# Substitutions in a Minibinder against a Corynebacterium DinB Family Protein

The target is a DinB family protein from Corynebacterium; the sequence shown may be one domain of it.

Target sequence: MTRDEILIEFITRAHDSLESLGEVDAATASRSPGGHPNSLAWLLWHTGRMLDIQLSKLSGQPQLWHTLELRRQLGLGELGDGMGYAHSDDEARAIQVHRAEDVRGLMSYVHACLDDVQCYALSGPDFDEVIDTSFTPPVTRGVRIVSLIDDAIQHLAQAHYAARILGSRA

Starting design, a 66-residue minibinder: MTKAEKRERLKKIGAALATYVARNRSSFSDEQLEKAKAVLRALAARYRELGGENTDDFDIPEPGFQ

Modelled complex:
């Protein structure tokens, strides 16, 4: 099994996890799971934003968020341009979607970001190049790529947990 | 996964990579472009091993002759 095959497997698992959430209506996606401010919509938005922002830094290419005009299409306002780092509870709750097509739009965005991370990794960048010296040990491009995939898988797992809480509400 | 499901995922990966390279062509050195083409050829070969016949989606559009 090559490096490229391992990366494809992880990205495929992330796509499958996202796909297995199924269809979720906007009201359910925007609701607080068990009172927690990070809704399913927030988790999908955050996952996509983290992938998109960090990949843009690695590749030097513009973010899909901007080139696909997703702030406008999803109606998230200026808050949607961030990624949720250090969100107050009120800021996290403000990440809401209102139409079923907006939930599908968030899912399509995460799928597109995962595709671009995979495509970047497969394009043959130097995995051993140090790209961030603010850590010990310094972070290489390869480690950063692994971190992006790992972060996506973790947040998608949180999305599944949130969805089960929301589905069991009586 | 079934053999057919694996084959179709490789086709999607190949199409995505070809599109990505075309979209970002100006950022690719000649060496990076040849590496990406080699990866696409390897994916197409795997696709054929799994019974795939049409490998057009693994082709990067060449720069136009202007």
């Amino acid at each position: 099994m090559t490096r490229d095959e391992i990366l494809i497997e992880f990205i495929t698992r992330a796509h499958d996890s996202l796909e297995s959430l199924g269809e979720v209506d906007a009201a359910t996606a925007s609701r607080s799971p068990g009172g927690h401010p990070n809704s399913l919509a927030w988790l999908l938005w955050h996952t996509g934003r983290m992938l998109d922002i960090q990949l843009s830094k690695l590749s030097g290419q513009p973010q899909l968020w901007h080139t696909l005009e997703l702030r406008r299409q999803l109606g998230l306002g200026e808050l949607g341009d961030g990624m949720g780092y250090a969100h107050s509870d009120d800021e996290a709750r403000a990440i809401q979607v209102h139409r079923a097509e907006d939930v599908r739009g968030l899912m399509s965005y995460v799928h597109a970001c995962l595709d671009d991370v995979q495509c970047y990794a497969l394009s043959g960048p130097d995995f051993d190049e140090v790209i961030d010296t603010s850590f010990t040990p310094p972070v290489t491009r390869g480690v950063r790529i692994v971190s992006l995939i790992d972060d996506a898988i973790q947040h998608l797992a949180q999305a599944h947990y949130a969805a089960r809480i929301l589905g069991s509400r009586a | 996964m079934t053999k057919a499901e694996k084959r179709e995922r490789l086709k999607k990966i190949g199409a995505a990579l070809a599109t990505y390279v075309a979209r970002n062509r100006s950022s690719f050195s000649d060496e990076q472009l040849e590496k990406a083409k080699a990866v696409l050829r390897a994916l197409a070969a795997r696709y054929r091993e799994l019974g795939g016949e049409n490998t057009d989606d693994f082709d990067i559009p060449e720069p136009g002759f202007q």

All structures and binding effects described here are computed predictions; none has been measured.

## A to M at position 16 and F to H at position 28

Together, these substitutions in the starting design, the first parent, are predicted to be deleterious. A16 lies in the binder's helix 1 and only grazes the target's C119, while F28, in the loop after that helix, packs against the target's S123. The variant gives no reliable placement for either new side chain, so its contacts cannot be compared. One possible reason is that histidine, smaller and more polar than phenylalanine, packs less well at S123, but the longer side chain at position 16 could equally be responsible. The parent is unchanged.

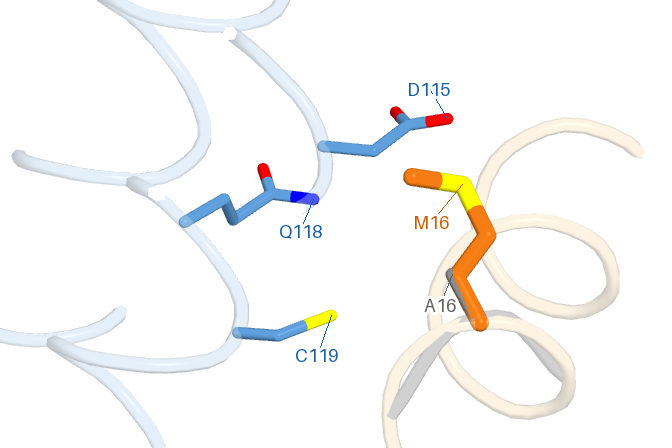
Close-up of A to M at position 16, with the old side chain in gray and the new one in orange, laid onto the parent's pose beside the target's D115, Q118 and C119 in blue. Throughout, dashed lines are the polar contacts of just the one model drawn; only those that persist from model to model count as bonds in the text.

## R to K at position 9 and V to H at position 39

This pair is predicted to be deleterious. In the parent, R9 on helix 1 packs against the target's T12 and forms a salt bridge with its D16. V39, on helix 2, lies lightly against the target's D4 and L122. No dependable pose emerges for the variant. Lysine keeps the positive charge at position 9, so loss of charge there cannot be the explanation; the bulkier, more polar histidine at position 39 may fit poorly beside L122. The two effects remain unseparated, and neither substitution is kept.

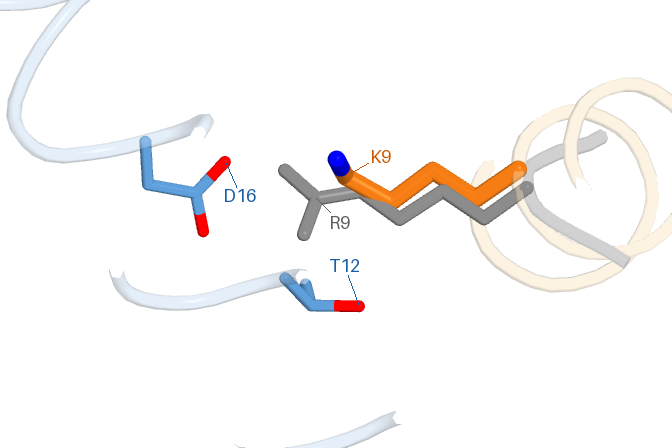
Close-up of R to K at position 9, laid onto the parent's pose, with the target's T12 and D16.

## A to R at position 16 and R to Y at position 46

The pair is predicted to be strongly deleterious. A16 has only its slight contact with the target's C119, whereas R46, on helix 2, forms a salt bridge with the target's E5. Tyrosine carries no positive charge and cannot maintain that salt bridge, which may contribute to the loss. Arginine also puts a large charged group where alanine had been, and the variant's uncertain pose does not show which change matters more. The starting design remains the parent.

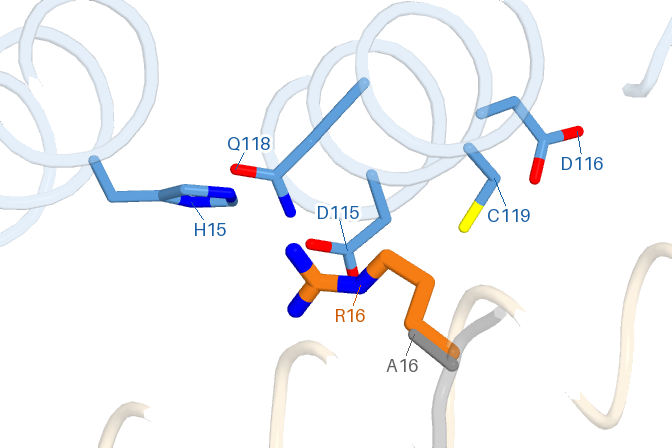
Close-up of A to R at position 16, laid onto the parent's pose, with the target's H15, D115, D116, Q118 and C119.

## V to T at position 39 and R to K at position 46

This variant is predicted to be beneficial, and both substitutions are carried forward. At position 39, valine's light contact with the target's D4 and L122 gives way to a threonine that packs against L122 and forms a hydrogen bond to its backbone. K46 preserves the salt bridge with the target's E5, and L17 on helix 1 additionally packs against S123. Threonine is close to valine in size but has a hydroxyl group, which plausibly accounts for the new hydrogen bond. The separate contributions of the two substitutions are not known.

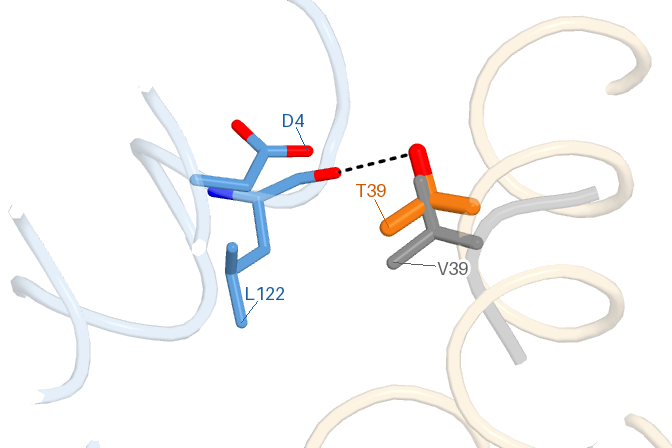
Close-up of V to T at position 39, with the target's D4 and L122.

## L to F at position 17

Alone, this substitution is predicted to be neutral. In the new parent, L17 packs against the target's C119, L122 and S123 from helix 1, and phenylalanine touches the same three residues. Elsewhere, the side chain of K35 gains a hydrogen bond to the backbone of the target's G124, without an overall improvement. Both side chains are large and hydrophobic, which probably explains why one can replace the other here. Leucine stays in the parent.

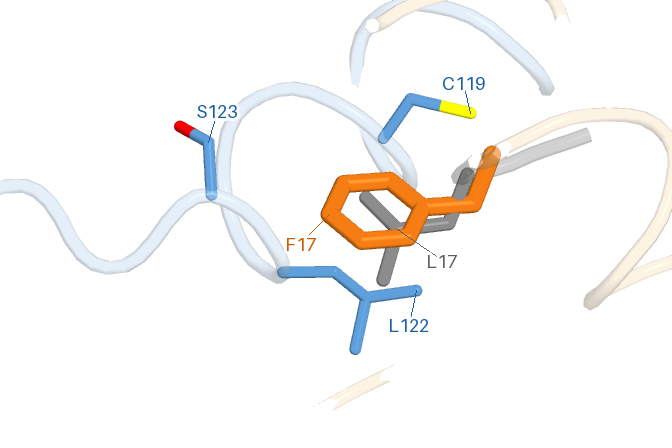
Close-up of L to F at position 17, with the target's C119, L122 and S123.

## R to M at position 9

The substitution is predicted to be neutral. R9 packs against the target's T12 and pairs with the negatively charged D16; methionine loses both contacts and packs against I8 instead. A hydrophobic contact may therefore offset the lost salt bridge, methionine being uncharged and well suited to lie against isoleucine. The result suggests that a positive charge at position 9 is not essential. Arginine is nevertheless retained.

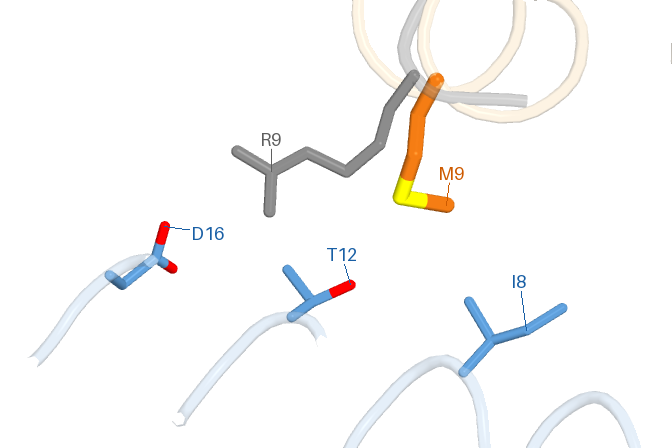
Close-up of R to M at position 9, with the target's I8, T12 and D16.

## Y to W at position 20 and A to G at position 36

As a pair, these are predicted to be neutral. Y20, on helix 1, packs against the target's D116, C119 and Y120. Tryptophan keeps C119 and Y120, loses D116 and gains S123. On helix 2, A36 packs against S123, but glycine, lacking a side chain, hardly reaches it. The large aromatic ring at position 20 probably preserves much of the packing, although opposing effects from the two substitutions could also cancel. The parent does not change.

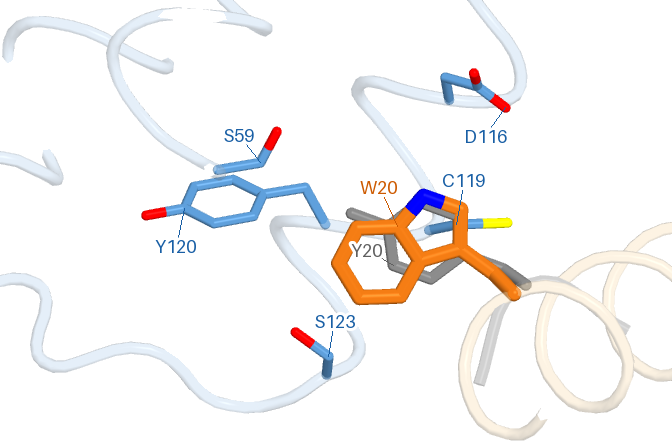
Close-up of Y to W at position 20, with the target's S59, D116, C119, Y120 and S123.

## K to R at position 6 and A to K at position 16

This variant is predicted to be beneficial and becomes the parent, so both substitutions are kept. Position 6, on helix 1, has no steady contact with the target before or after the change. At position 16, alanine's slight touch on C119 is replaced by a lysine that packs against the target's D115 and forms a salt bridge with it. Opposite charges offer a likely reason for the gain at position 16, but a contribution from R6 cannot be excluded.

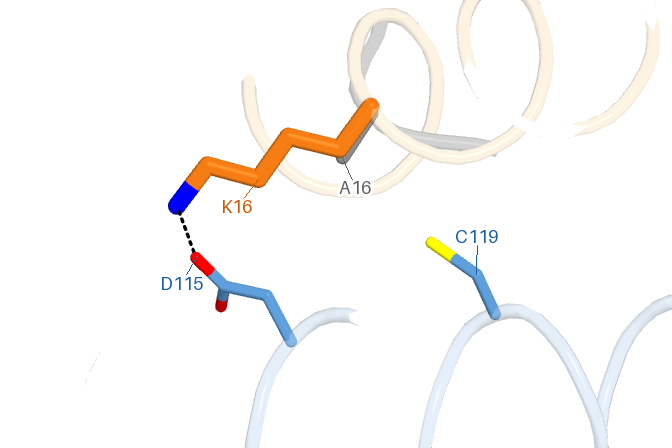
Close-up of A to K at position 16, with the target's D115 and C119.

## F to Y at position 28

This single substitution is predicted to be beneficial, and Y28 enters the parent. Phenylalanine and tyrosine both pack against the target's S123 from the binder's loop, so the listed contact does not explain the improvement. Tyrosine keeps the aromatic ring and adds a polar hydroxyl, which may suit a site beside serine, although no new hydrogen bond to the target is predicted.

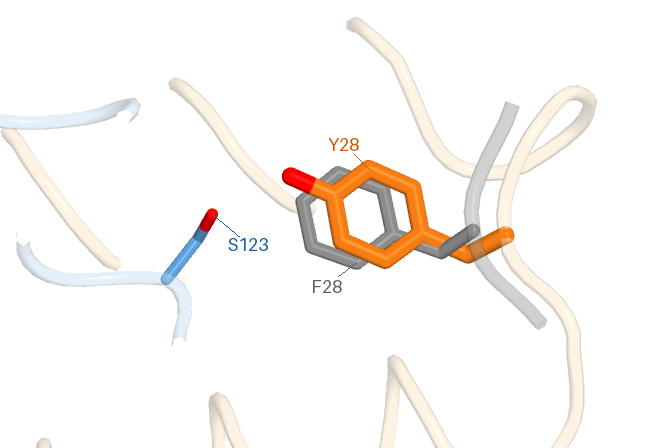
Close-up of F to Y at position 28, with the target's S123.

## L to Y at position 17 and N to D at position 24

The pair is predicted to be strongly deleterious. L17 packs against the target's C119, L122 and S123; tyrosine retains only a faint contact with C119. N24, also on helix 1, loses its packing against Q61 on becoming aspartate. The whole pose shifts: I13 no longer packs against I8, Y20 leaves Y120, and S27 loses its hydrogen bond to Q61. New contacts do appear, from K16 to H15, Y20 to Q61 and R23 to L64, but they do not compensate. Tyrosine's polar hydroxyl may be unwelcome where leucine packs, though the shift could equally stem from N24D. Both substitutions are dropped.

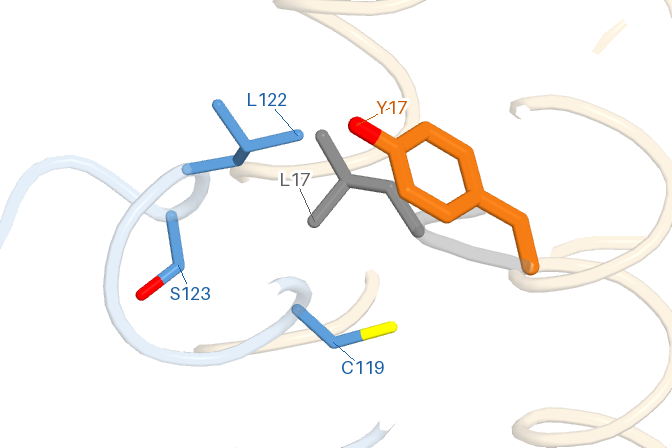
Close-up of L to Y at position 17, with the target's C119, L122 and S123.

## L to K at position 17 and R to K at position 23

Changed together, these positions give a variant predicted to be strongly deleterious. The parent's L17 packs against C119, L122 and S123, while R23, farther along helix 1, forms a salt bridge with the target's D116. The new contacts cannot be read with confidence. Lysine at position 23 still carries a positive charge, so the likelier problem is a charged side chain replacing hydrophobic leucine at position 17, although the pair does not prove this. The parent stands.

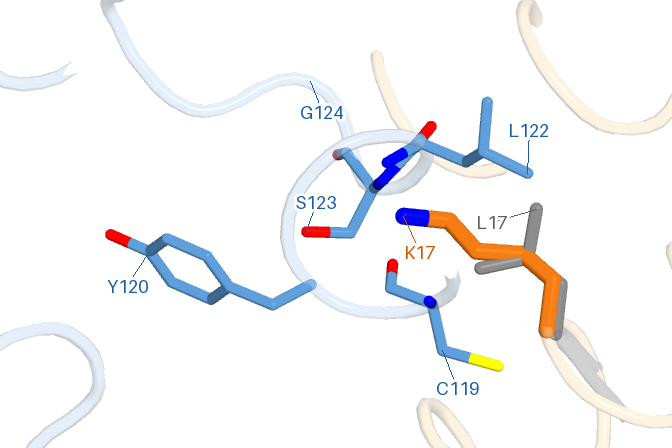
Close-up of L to K at position 17, laid onto the parent's pose, with the target's C119, Y120, L122, S123 and G124.

## L to V at position 43

By itself, this substitution is predicted to be strongly deleterious. L43, on helix 2, makes only a marginal contact with the target's I8, and the variant's pose is uncertain. So small a contact does not explain so large an effect. Valine is hydrophobic but smaller, so lost packing is a possible cause, though where that packing would be lost is unclear. Leucine is retained.

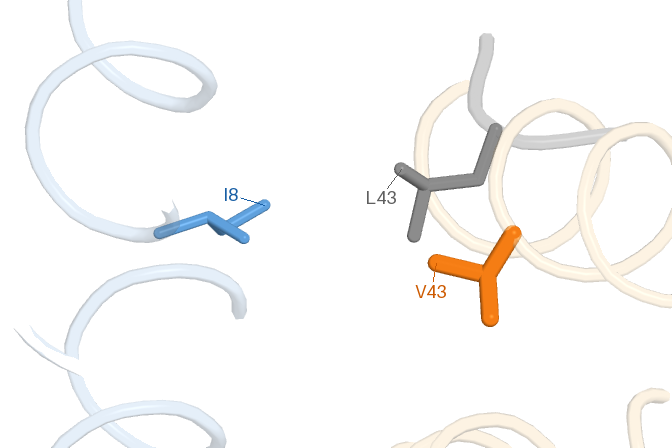
Close-up of L to V at position 43, with the target's I8.

## I to M at position 13

This substitution, also made alone, is predicted to be strongly deleterious. I13 packs against the target's I8 and Q118 from helix 1, and no trustworthy pose shows what methionine does in its place. Since both side chains are hydrophobic, polarity is not the issue; the difference between a compact, branched side chain and a longer, flexible one may be. The parent keeps isoleucine.

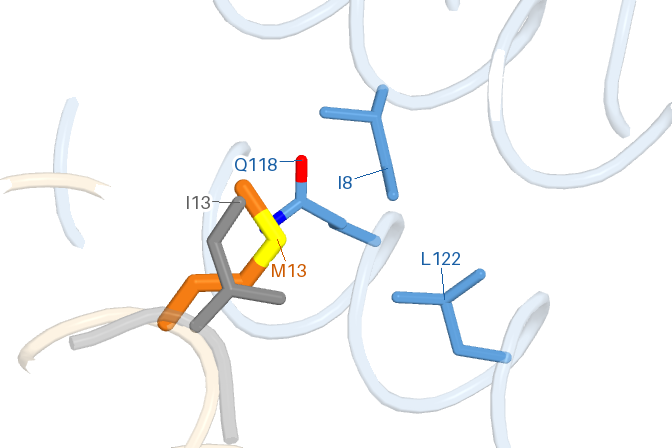
Close-up of I to M at position 13, with the target's I8, Q118 and L122.

## Q to P at position 32

The substitution is predicted to be strongly deleterious. Both glutamine and proline, on helix 2, make only a slight contact with the target's S123, and Y28 even gains a hydrogen bond to that residue. The contacts therefore do not explain the outcome. Proline lacks the backbone hydrogen that helices normally use for hydrogen bonding, so a disturbed helix is one possible cause. Glutamine stays.

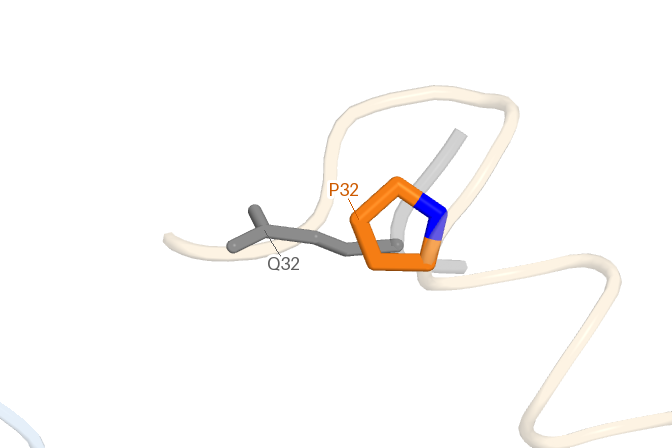
Close-up of Q to P at position 32, where no target residue lies close enough to be drawn.

## K to L at position 16 and R to I at position 23

Jointly, the two substitutions are predicted to be strongly deleterious. In the parent, K16 forms a salt bridge with the target's D115, and R23 forms another with its D116. Neither new side chain has a dependable placement. Leucine and isoleucine are uncharged and cannot form these salt bridges, which is a plausible reason for the loss, but the pair does not reveal how much each position contributes. K16 and R23 both remain.

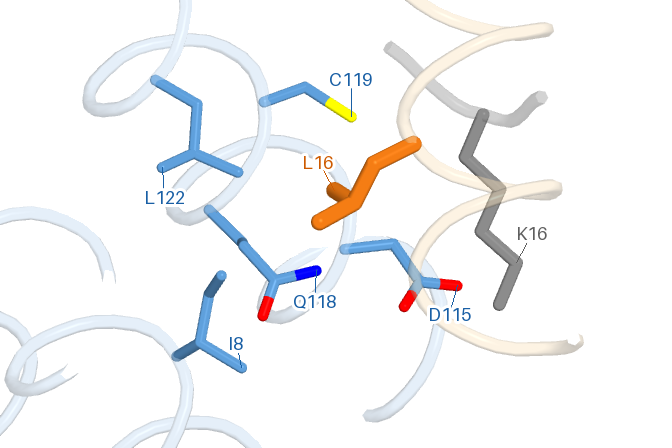
Close-up of K to L at position 16, laid onto the parent's pose, with the target's I8, D115, Q118, C119 and L122.

## Y to L at position 28 and A to E at position 36

This combination is predicted to be strongly deleterious. Y28 packs against the target's S123, as does A36, which also makes a backbone-to-backbone hydrogen bond with the same residue. The variant's contacts are uncertain. Glutamate is much larger than alanine and charged, so it may not fit beside S123; leucine also removes the aromatic ring at position 28. The two causes cannot be told apart, and the parent is unchanged.

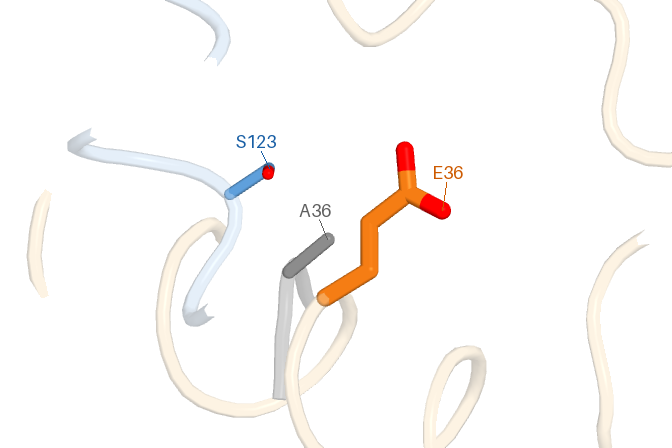
Close-up of A to E at position 36, laid onto the parent's pose, with the target's S123.

## Y to T at position 28 and K to R at position 35

The paired variant is predicted to be strongly deleterious. Threonine loses the steady contact that Y28 makes with the target's S123, and the pose shifts. On helix 2, R35 still packs against G124, as K35 does, and its side chain adds a hydrogen bond to that residue's backbone. The smaller, non-aromatic threonine is thus the more likely source of the loss, though the substitutions were not tested apart. Neither is adopted.

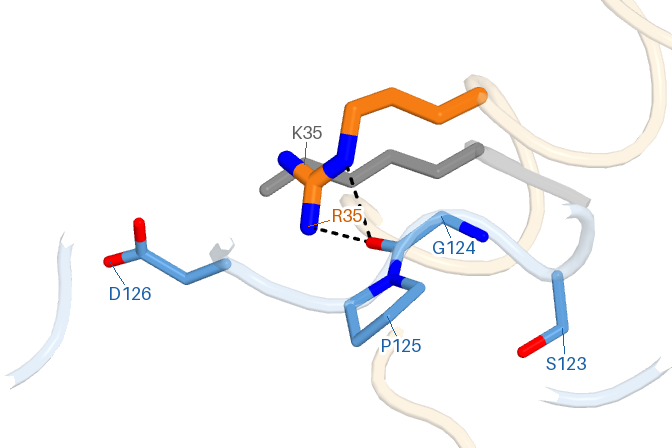
Close-up of K to R at position 35, with the target's S123, G124, P125 and D126.

## R to L at position 9

This substitution is predicted to be beneficial, and L9 joins the parent. R9 now packs against the target's T12, without the salt bridge to D16 predicted in the starting design; leucine touches T12 only lightly. The direct contacts do not account for the gain. Leucine is hydrophobic and uncharged, so a lower cost of burying the side chain is possible, but this remains a tentative explanation.

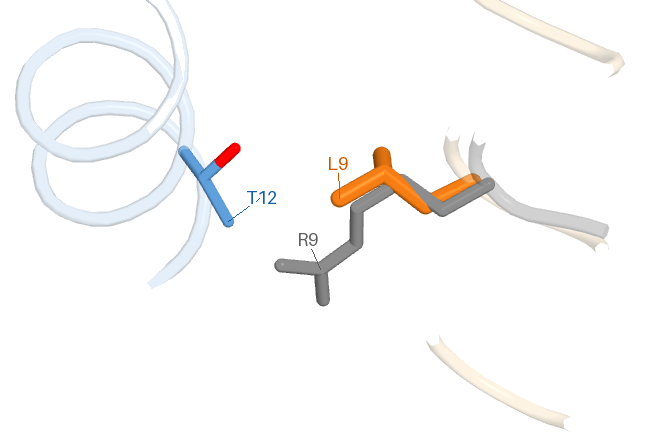
Close-up of R to L at position 9, with the target's T12.

## The final design

The last variant is the best overall, predicted to be far better than the starting design. It carries R6, L9, K16, Y28, T39 and K46. Its interface is modelled with confidence and includes a salt bridge from R6 to the target's E9, while the earlier one from position 46 to E5 is no longer among the main contacts.

Final design: MTKAERRELLKKIGAKLATYVARNRSSYSDEQLEKAKATLRALAAKYRELGGENTDDFDIPEPGFQ

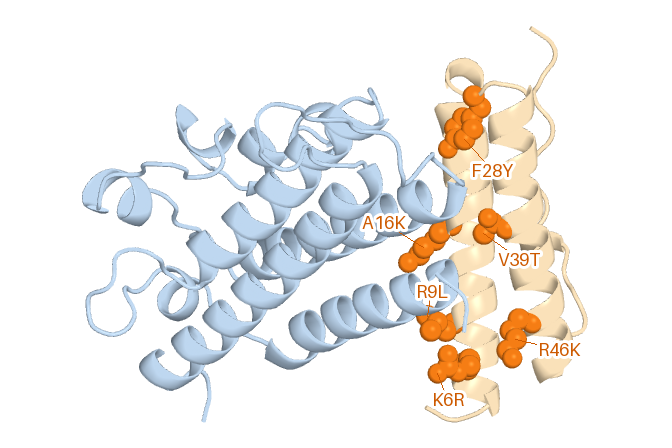
The whole final complex, with the target in pale blue, the binder in pale orange, and the side chains that differ from the starting design as orange spheres.

## What this target wants from a binder

The predictions favor a hydrophobic centre on helix 1. Position 13 needs isoleucine rather than methionine against I8 and Q118. Position 17 accepts leucine or phenylalanine against C119, L122 and S123; tyrosine and lysine appear only in poor pairs, so they are best avoided, with some doubt. Position 20 suits a large aromatic side chain.

Around this centre, the target's acidic residues favor positive charge: lysine at position 16 for D115 and arginine at position 23 for D116. Charge alone is not a sufficient rule, since arginine at position 16 and lysine at position 23 each occur in a poor pair. Position 9 does not need a charge, and leucine is favored there.

Near S123, tyrosine is the best choice seen at position 28, while a small residue at position 36 is the safer option. Threonine at position 39 can pack against L122 and bond to its backbone. Leucine at position 43 and a residue other than proline at position 32 are also favored, even though their direct contacts are slight. Where substitutions were made together, these preferences remain provisional until each is tested alone.